The binder covered the exposed edge of a β-strand at the C-terminal end of the ferrichrome receptor FcuA from Enterobacteriaceae, along with the loop leading into it. All the structures here were predicted, and every change in binding was a computer model's judgement of those structures, with nothing measured.

The target sequence was: MARFYAVLGAEYDIKPVEGLTATARVNHTGSQYADAANTKKLDSYTTLDLGVRYRMRLNADGNEMVWRAGVTNVTNEKYWSGVDDSGTYLSVGDPRTVRVSMSYDF

The starting binder, a 72-residue miniprotein, was: RKRLVIRLEGHQDDGVDYLDASAVYYDPDSGRVILVEIFRIAGRPPRRRRRRVLRRVIRRLLRFVRRVLRAA

In silico complex, binder last:
């Protein structure tokens, strides 16, 4: 059975610092029965992600560096992300996760 | 036309803390991977040793960057 999904995102450019953007995202996943007999139900859940992105253009040739740092599931929501075919084993949803990345085009 | 991406992620799976790191040097137009290194550190270090663990991760990633620069 298919789960309902909704995502709402927002970005805000931090004007004092050119290229710096704050980001927020709310993710909602609806409930779902885990088995054909409808005897097990995965509860709905909602997670909040917050982050920043910093874009630097190092020269006119298009060499660009992008830094990203953020936290997914900021509230550390506990949830079941899925269930196996038999309806017996539940997958644990990802906890609060801190991420940092850098990309650079040569 | 080539892209270097480095990612660090901290998360928990089955009660175990992980630090996942990946570094990839690739051609974004074709998707062809030129160099890649992916590694994971399991377990949460005591507060005193966190700086040492982070330094080791950074050193490994900087070694990867040097390989990229030689290949460029």
């Amino acid at each position: 059975m298919a789960r309902f999904y909704a995502v709402l995102g927002a970005e805000y450019d931090i004007k004092p610092v050119e290229g710096l953007t704050a980001t927020a995202r709310v993710n909602h996943t609806g409930s779902q029965y885990a088995d054909a007999a409808n005897t097990k139900k995965l509860d709905s859940y909602t997670t909040l992600d917050l982050g920043v992105r910093y874009r630097m253009r190092l020269n006119a040739d298009g060499n660009e560096m992008v830094w990203r740092a953020g936290v997914t599931n900021v509230t550390n929501e506990k949830y079941w992300s899925g269930v196996d075919d038999s309806g017996t084993y539940l997958s644990v949803g990802d906890p609060r996760t801190v991420r940092v990345s850098m990309s650079y085009d040569f | 036309r080539k892209r270097l991406v480095i990612r660090l992620e901290g998360h928990q799976d089955d009660g175990v803390d992980y630090l996942d790191a990946s570094a990839v040097y690739y051609d974004p137009d074709s998707g062809r991977v030129i160099l890649v290194e992916i590694f994971r550190i399991a377990g949460r270090p005591p507060r005193r040793r966190r700086r040492r663990v982070l330094r080791r991760v950074i050193r490994r990633l900087l070694r990867f960057v040097r390989r990229v620069l030689r290949a460029a």

The binder's first strand ran antiparallel to the target's, extending the sheet. Binder K2, L4, I6, L8 and G10 made backbone hydrogen bonds with target F106, Y104, M102, V100 and V98, respectively. On the sheet's other face, binder R3, V5, R7, E9 and H11 lay against target D105, S103, S101, R99 and T97. Binder Y25, from the second strand, joined V68 and A72 around the target's terminal F106.

The first round combined I6→E and L8→N in the binder's first strand. I6 had paired with target M102 and rested against it, while L8 had paired with V100. The replacements were predicted to destabilize the complex severely, and no reliable binding position emerged. Putting a charge and an amide on a hydrophobic face probably undermined the pairing, though their shares could not be separated. The starting design remained the running best.

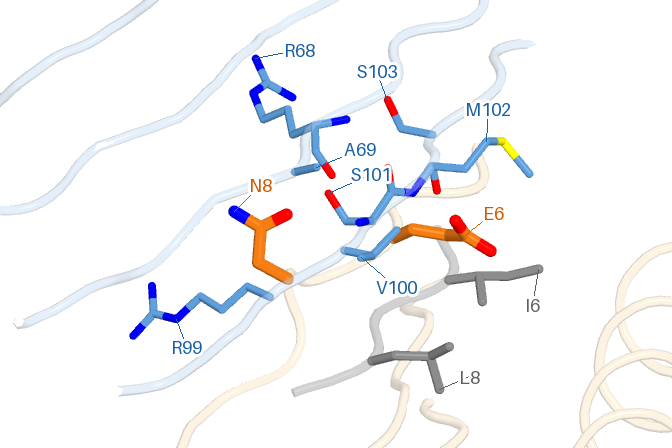
Binder I6→E and L8→N are overlaid on the earlier pose near target V100 and M102, with old side chains gray, new ones orange and target residues blue. Here and below, any dashes link polar atoms that lie close in one sampled model; the text goes by what most predictions agree on, which may be fewer bonds.

Round two brought L4→W and V68→A. Binder L4 had paired with target Y104, and V68, in the helix, had touched F106. With both replacements, engagement with the target was expected to be impaired. W4 kept the backbone bond and reached Y104 and F106 with its ring, and binder K2 also met F106, but A68 lost steady contact. Either the bulky indole fitted poorly or the shortened helix residue left a gap, and neither was kept.

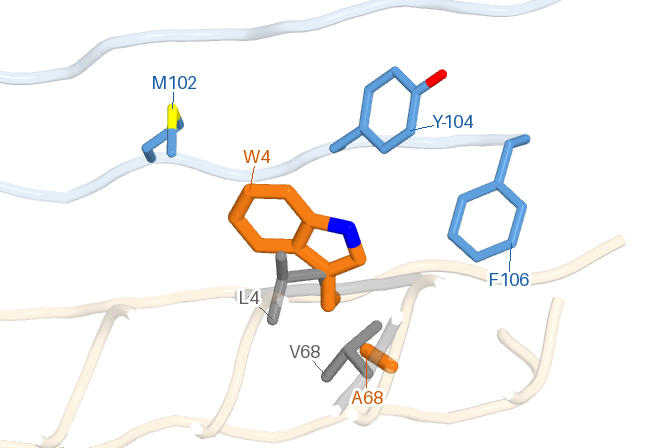
Binder L4→W and V68→A are shown with target M102, Y104 and F106.

Next came Q12→L and V68→Y, at binder positions that had touched target P95 and F106, respectively. Carrying these, the binder was predicted to bind worse than the running best, and was set aside. L12 lay against target R96 and V98, while Y68 had no lasting contact, although binder K2 again reached F106. Both a smaller and a larger residue at 68 had now lost that contact, suggesting that valine fitted well, but each had come with a second replacement.

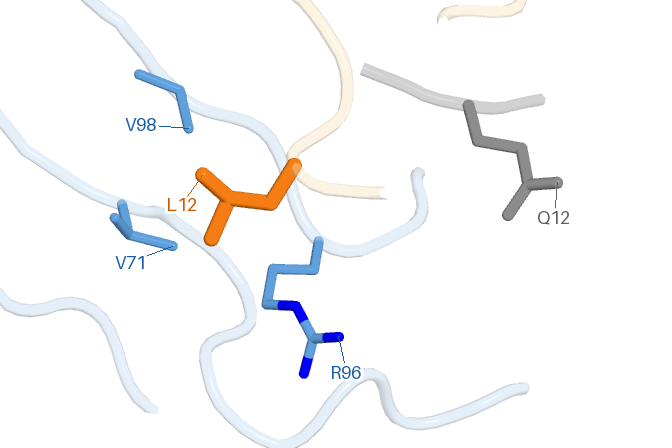
Binder Q12→L is shown with target V71, R96 and V98, the old binder overlaid on the new pose.

Round four introduced L8→R and Q12→R, where the binder had paired with target V100 and touched P95. According to the model, this probably impaired binding greatly, and it went no further. R8 kept the backbone bond, but R12 found no steady partner and the binder shifted on the target. A long, charged side chain on the hydrophobic face was a plausible cause, as was more positive charge near target R96.

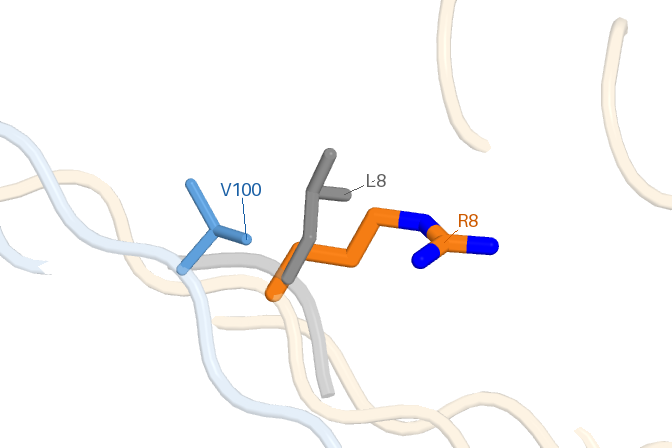
Binder L8→R is shown beside target V100.

Round five paired L8→V with G10→A, at positions bonded to the backbones of target V100 and V98. Carrying them, the design was predicted to be a stronger binder, and it became the running best. Both backbone bonds persisted, and binder R7 now lay against target R99. Valine favors strand geometry and alanine is less flexible than glycine, so the strand may have been better prepared for pairing. Neither replacement could be credited alone.

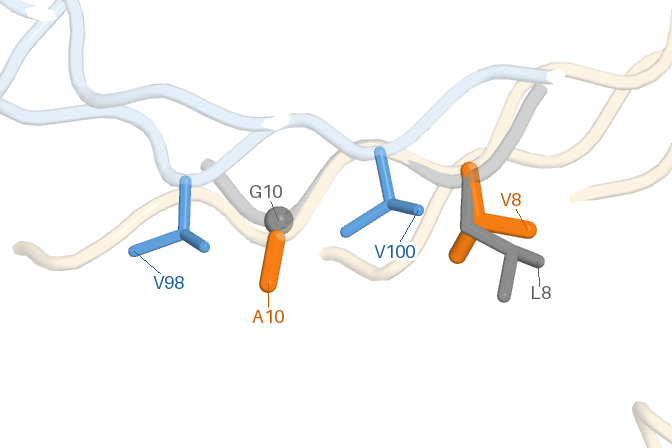
Binder L8→V and G10→A are shown with target V98 and V100.

Round six made the single replacement L4→E. In the running best, this leucine paired with target Y104 and leaned against F106. The computed affinity declined steeply, with no trustworthy placement of the binder, and leucine stayed. A carboxylate among target M102, Y104 and F106 would probably have given up water without finding a compensating partner.

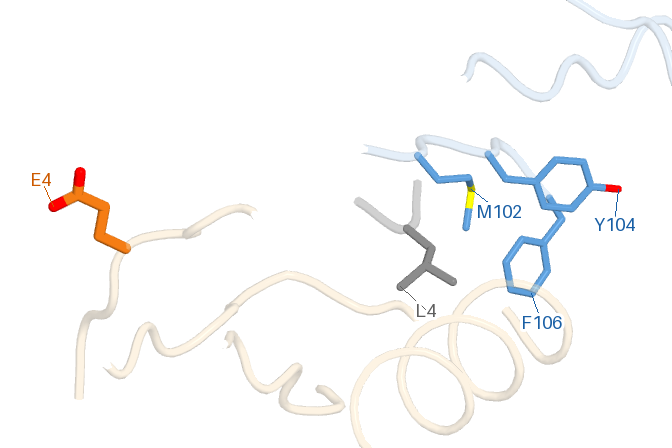
Binder L4→E is overlaid on the earlier pose beside target M102, Y104 and F106.

Round seven put the opposite charge on the same binder leucine next to target Y104 and F106, with L4→K. This was predicted to destabilize the complex greatly, again leaving no dependable arrangement, and was dropped. Since both signs had fared badly, the likely trouble was charge of any kind in a spot suited to hydrocarbon.

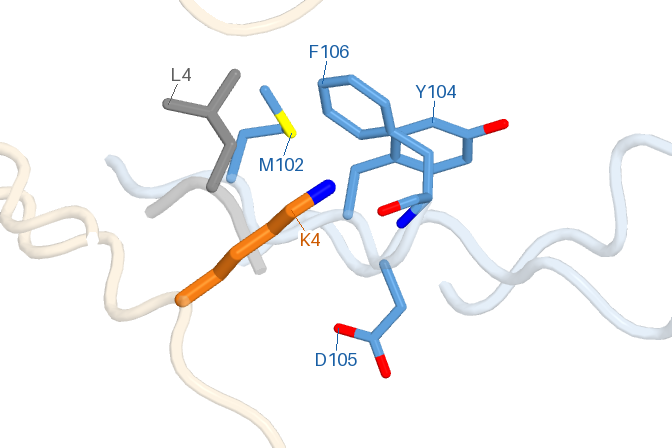
Binder L4→K is overlaid on the earlier pose beside target M102, Y104, D105 and F106.

Round eight turned to the polar face with R3→Q and E9→R. Binder R3 had formed a salt bridge with target D105, and E9 had formed one with R99 while touching T97. The model expected engagement to be badly impaired, so both original residues stayed. Q3 made a hydrogen bond to D105 and R9 still touched T97, but both salt bridges were gone. Binder V5 and R7 also lost touch with target S103 and R99. Weaker attraction at one site and repulsion from R99 at the other could each have contributed.

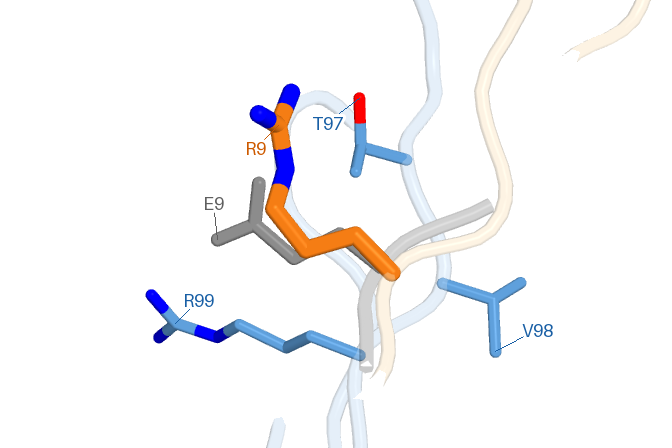
Binder E9→R is shown with target T97, V98 and R99.

In round nine, L4→E was combined with A10→V, changing the binder residues paired with target Y104 and V98. This variant was predicted to bind far worse than the running best, had no credible docked position, and was discarded. Glutamate at 4 had done as much alone, so little could be learned about valine at 10, except that it offered no rescue.

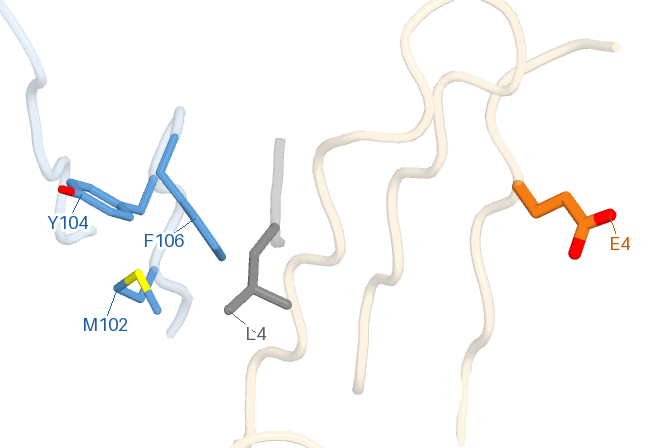
Binder L4→E is overlaid on the earlier pose near target M102, Y104 and F106.

Round ten changed both ends of the binder's strand with K2→F and D13→N. K2 had paired with target F106, and D13 had only grazed P95. By prediction, these probably made no difference to binding, and they were not adopted. F2 kept the backbone bond, N13 settled against P95 and binder R1 reached F106, while V5 left target S103. Position 2 seemed to contribute mainly through its backbone.

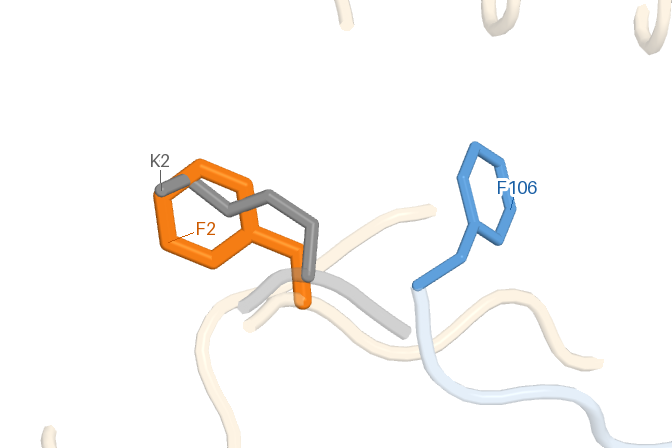
Binder K2→F is shown beside target F106.

Round eleven combined L4→H and A10→Y. Binder L4 had engaged target Y104 and F106, and A10 had paired with V98. Carrying these, the design was computed to be a much weaker binder than the running best, which stood. H4 touched F106 and hydrogen-bonded to its backbone, while Y10 only brushed V98 and R99. Both original backbone pairings disappeared, and binder Y25 and V68 let go of F106. The polar imidazole, the large phenol or both had probably disturbed the strand's alignment.

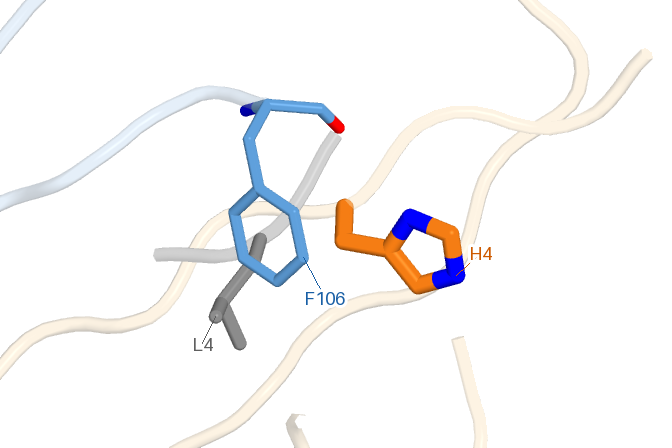
Binder L4→H is shown with target F106, the old binder overlaid on the new pose.

Round twelve joined V5→T to D13→N, where the binder had rested against target S103 and lightly touched P95. The predicted affinity held steady, and the running best was unchanged. T5 hydrogen-bonded to S103, and N13 again lay against P95. Threonine has nearly valine's shape, and on this polar face its new bond may simply have replaced one to water.

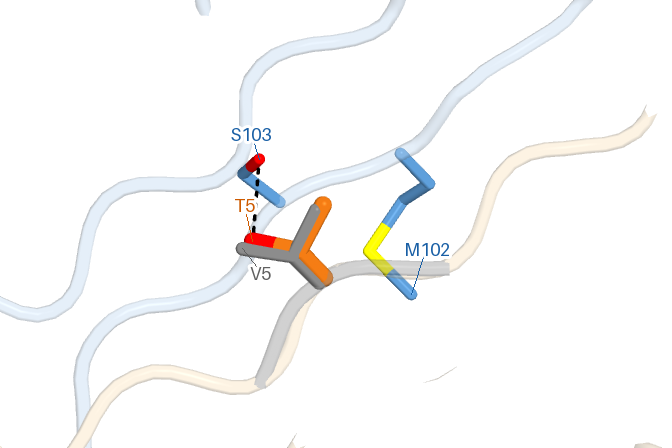
Binder V5→T is shown with target M102 and S103.

Round thirteen tested Q12→V alone, at a binder residue by then making only glancing contact with target P95 and R96. It was predicted to leave the complex about as stable as before, and was not kept. V12 added a backbone hydrogen bond with R96, but extending the pairing at a possibly frayed strand end seemed to bring little.

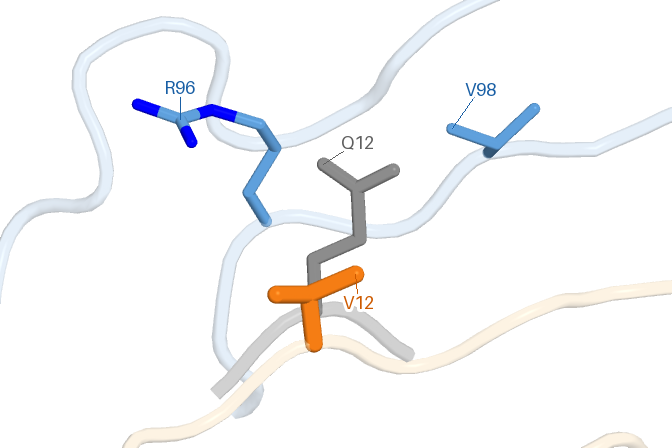
Binder Q12→V is shown with target R96 and V98.

Round fourteen made V5→A, shortening the binder side chain that lay against target S103. The model indicated that engagement would likely be preserved, and valine remained. A5 only skimmed M102 and S103, binder R3 moved against S103, and binder L69 lost a contact with target F106. With threonine and alanine both tolerated, position 5 appeared to bear little load.

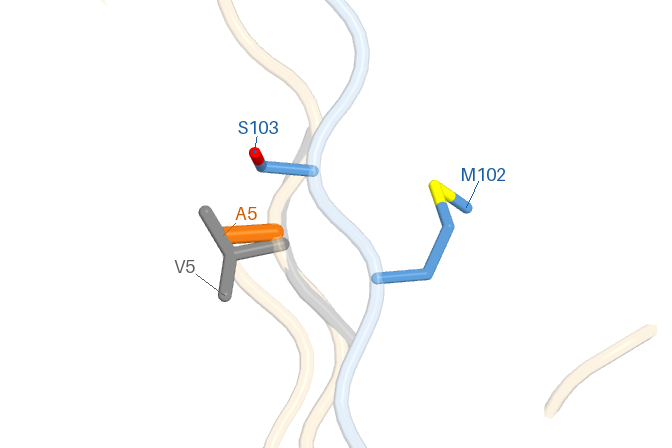
Binder V5→A is shown with target M102 and S103.

Round fifteen placed V8→W at the binder position paired with target V100. Carrying it, the binder was predicted to bind worse than the running best, so valine stayed. The backbone bond survived, but the indole gained no contact, and binder R7 moved away from target R99. Hydrophobicity alone was apparently insufficient here, and a compact side chain probably sat better in the strand.

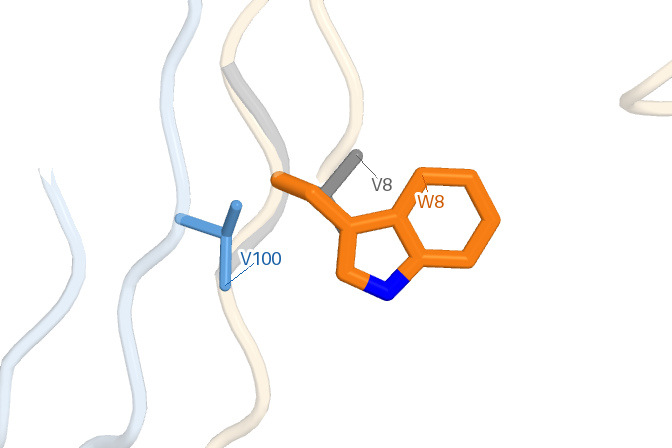
Binder V8→W is shown beside target V100.

Round sixteen made D13→R, at the binder aspartate that had just grazed target P95. In the model this probably improved binding, and the variant became the running best. R13 stretched along target V92 and P95 and hydrogen-bonded to the backbone of G93. Binder R1 gained contact with F106, while V5 lost S103. Removing the negative charge near target D94 may have helped, but both asparagine variants had done that without a net gain, pointing to arginine's reach and its hydrogen-bonding tip.

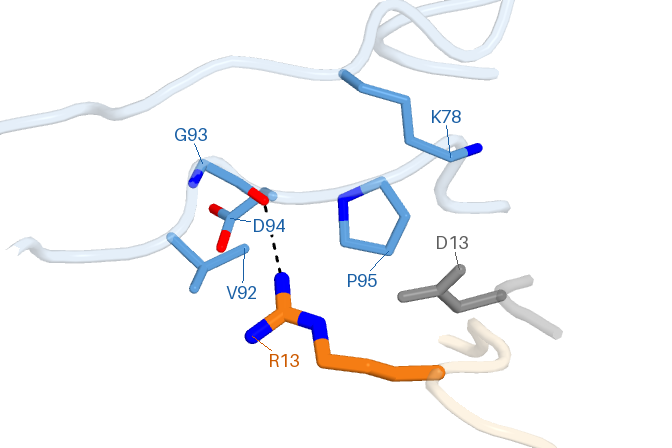
Binder D13→R is shown with target K78, V92, G93, D94 and P95.

Round seventeen introduced R7→N. This binder arginine had touched target S101 and R99, close to the latter's like charge. The variant was predicted to be no different a binder from the running best, and was not taken forward. N7 kept only S101, binder E9 lost its salt bridge with R99, and binder R1 lost target N63 and F106. Relief of repulsion may have offset those losses, or the lost contacts may have been worth little.

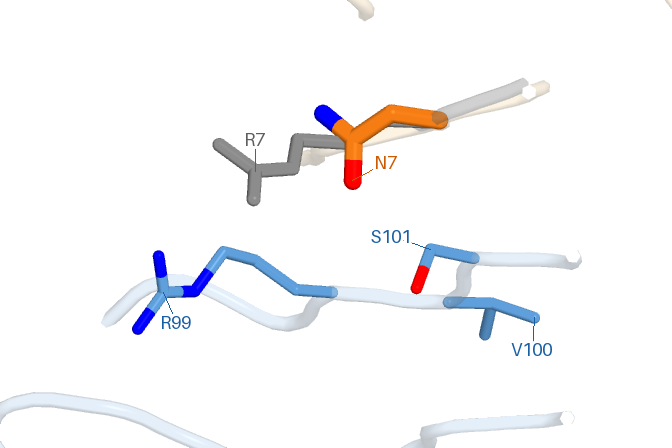
Binder R7→N is shown with target R99, V100 and S101.

Round eighteen made I6→Y, at the binder residue paired with target M102. The computed affinity declined, and isoleucine was retained. Y6 held the backbone bond and binder K2 and V5 gained contacts with F106 and S103, but binder R1 lost N63 and F106, and L69 also left F106. These scattered changes did not clearly explain the result, though a large ring may have suited this face less well than a branched aliphatic side chain.

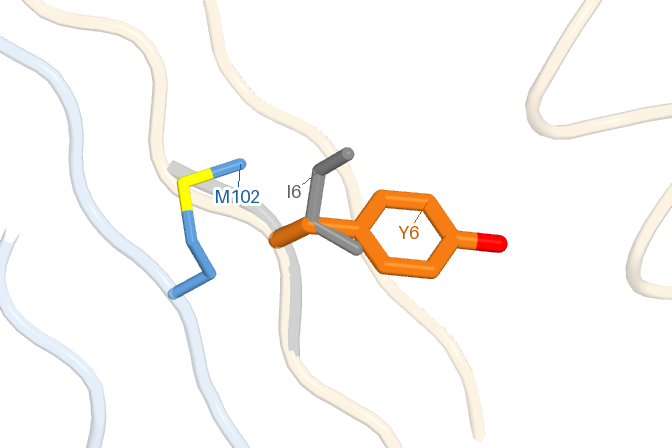
Binder I6→Y is shown beside target M102.

Round nineteen combined K2→H with P46→T. Binder K2 had paired with target F106, whereas P46 sat in a loop with no regular target contact. The pair was predicted to leave the complex essentially unchanged, and was not adopted. H2 kept the backbone bond and lay against F106 as binder R1 withdrew from it, R7 left target R99, and T46 stayed clear of the target. One contact with F106 had apparently been traded for another.

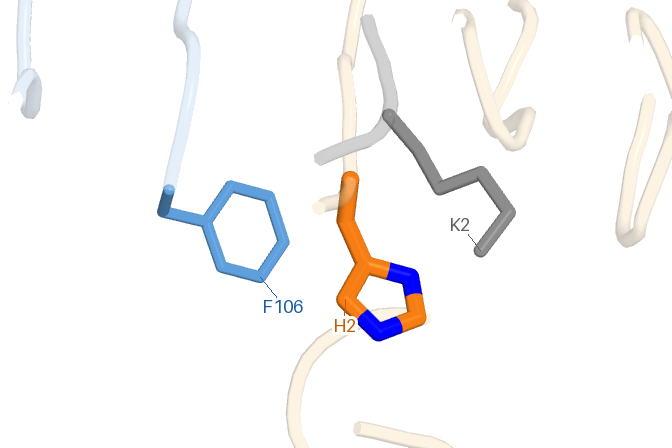
Binder K2→H is shown beside target F106.

The best design overall was the one from round sixteen, carrying L8→V, G10→A and D13→R. It was predicted to bind far better than the starting design, with a confidently modelled interface.

Its sequence was: RKRLVIRVEAHQRDGVDYLDASAVYYDPDSGRVILVEIFRIAGRPPRRRRRRVLRRVIRRLLRFVRRVLRAA

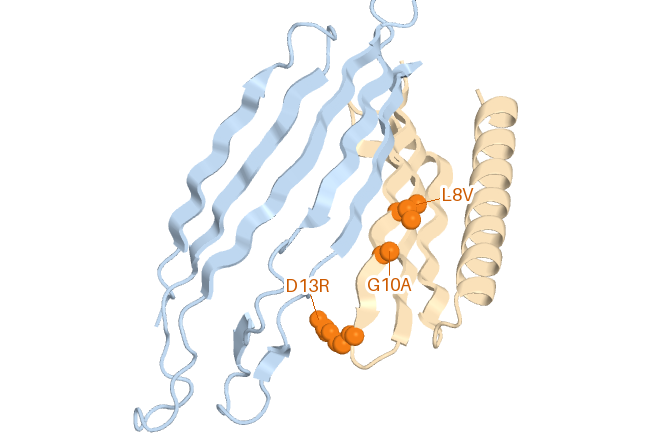
The whole final complex is shown with the target pale blue, the binder pale orange and the side chains changed by L8→V, G10→A and D13→R as orange spheres.

Taken together, the predictions favored a binder strand paired with the target's backbone from V98 to F106, with modestly sized nonpolar residues on its hydrophobic face: leucine at 4, isoleucine at 6, and valine at 8 together with alanine at 10. Charge at 4 was strongly disfavored, as were large rings, less severely, at 6 and 8. Variants with polar residues at 6 or 8, or tyrosine at 10, also fared badly, though always with a second replacement.

At one end, the favored designs surrounded target F106 with binder Y25, V68, L69 and A72, and at the other a long arginine at 13 reached the target's V92 to P95 segment. On the polar face, they kept binder R3 opposite target D105 and binder E9 opposite target R99, a pair best not disturbed together. Binder positions 2, 5, 7 and 12 tolerated some substitutions, but extra contacts there brought no predicted gain.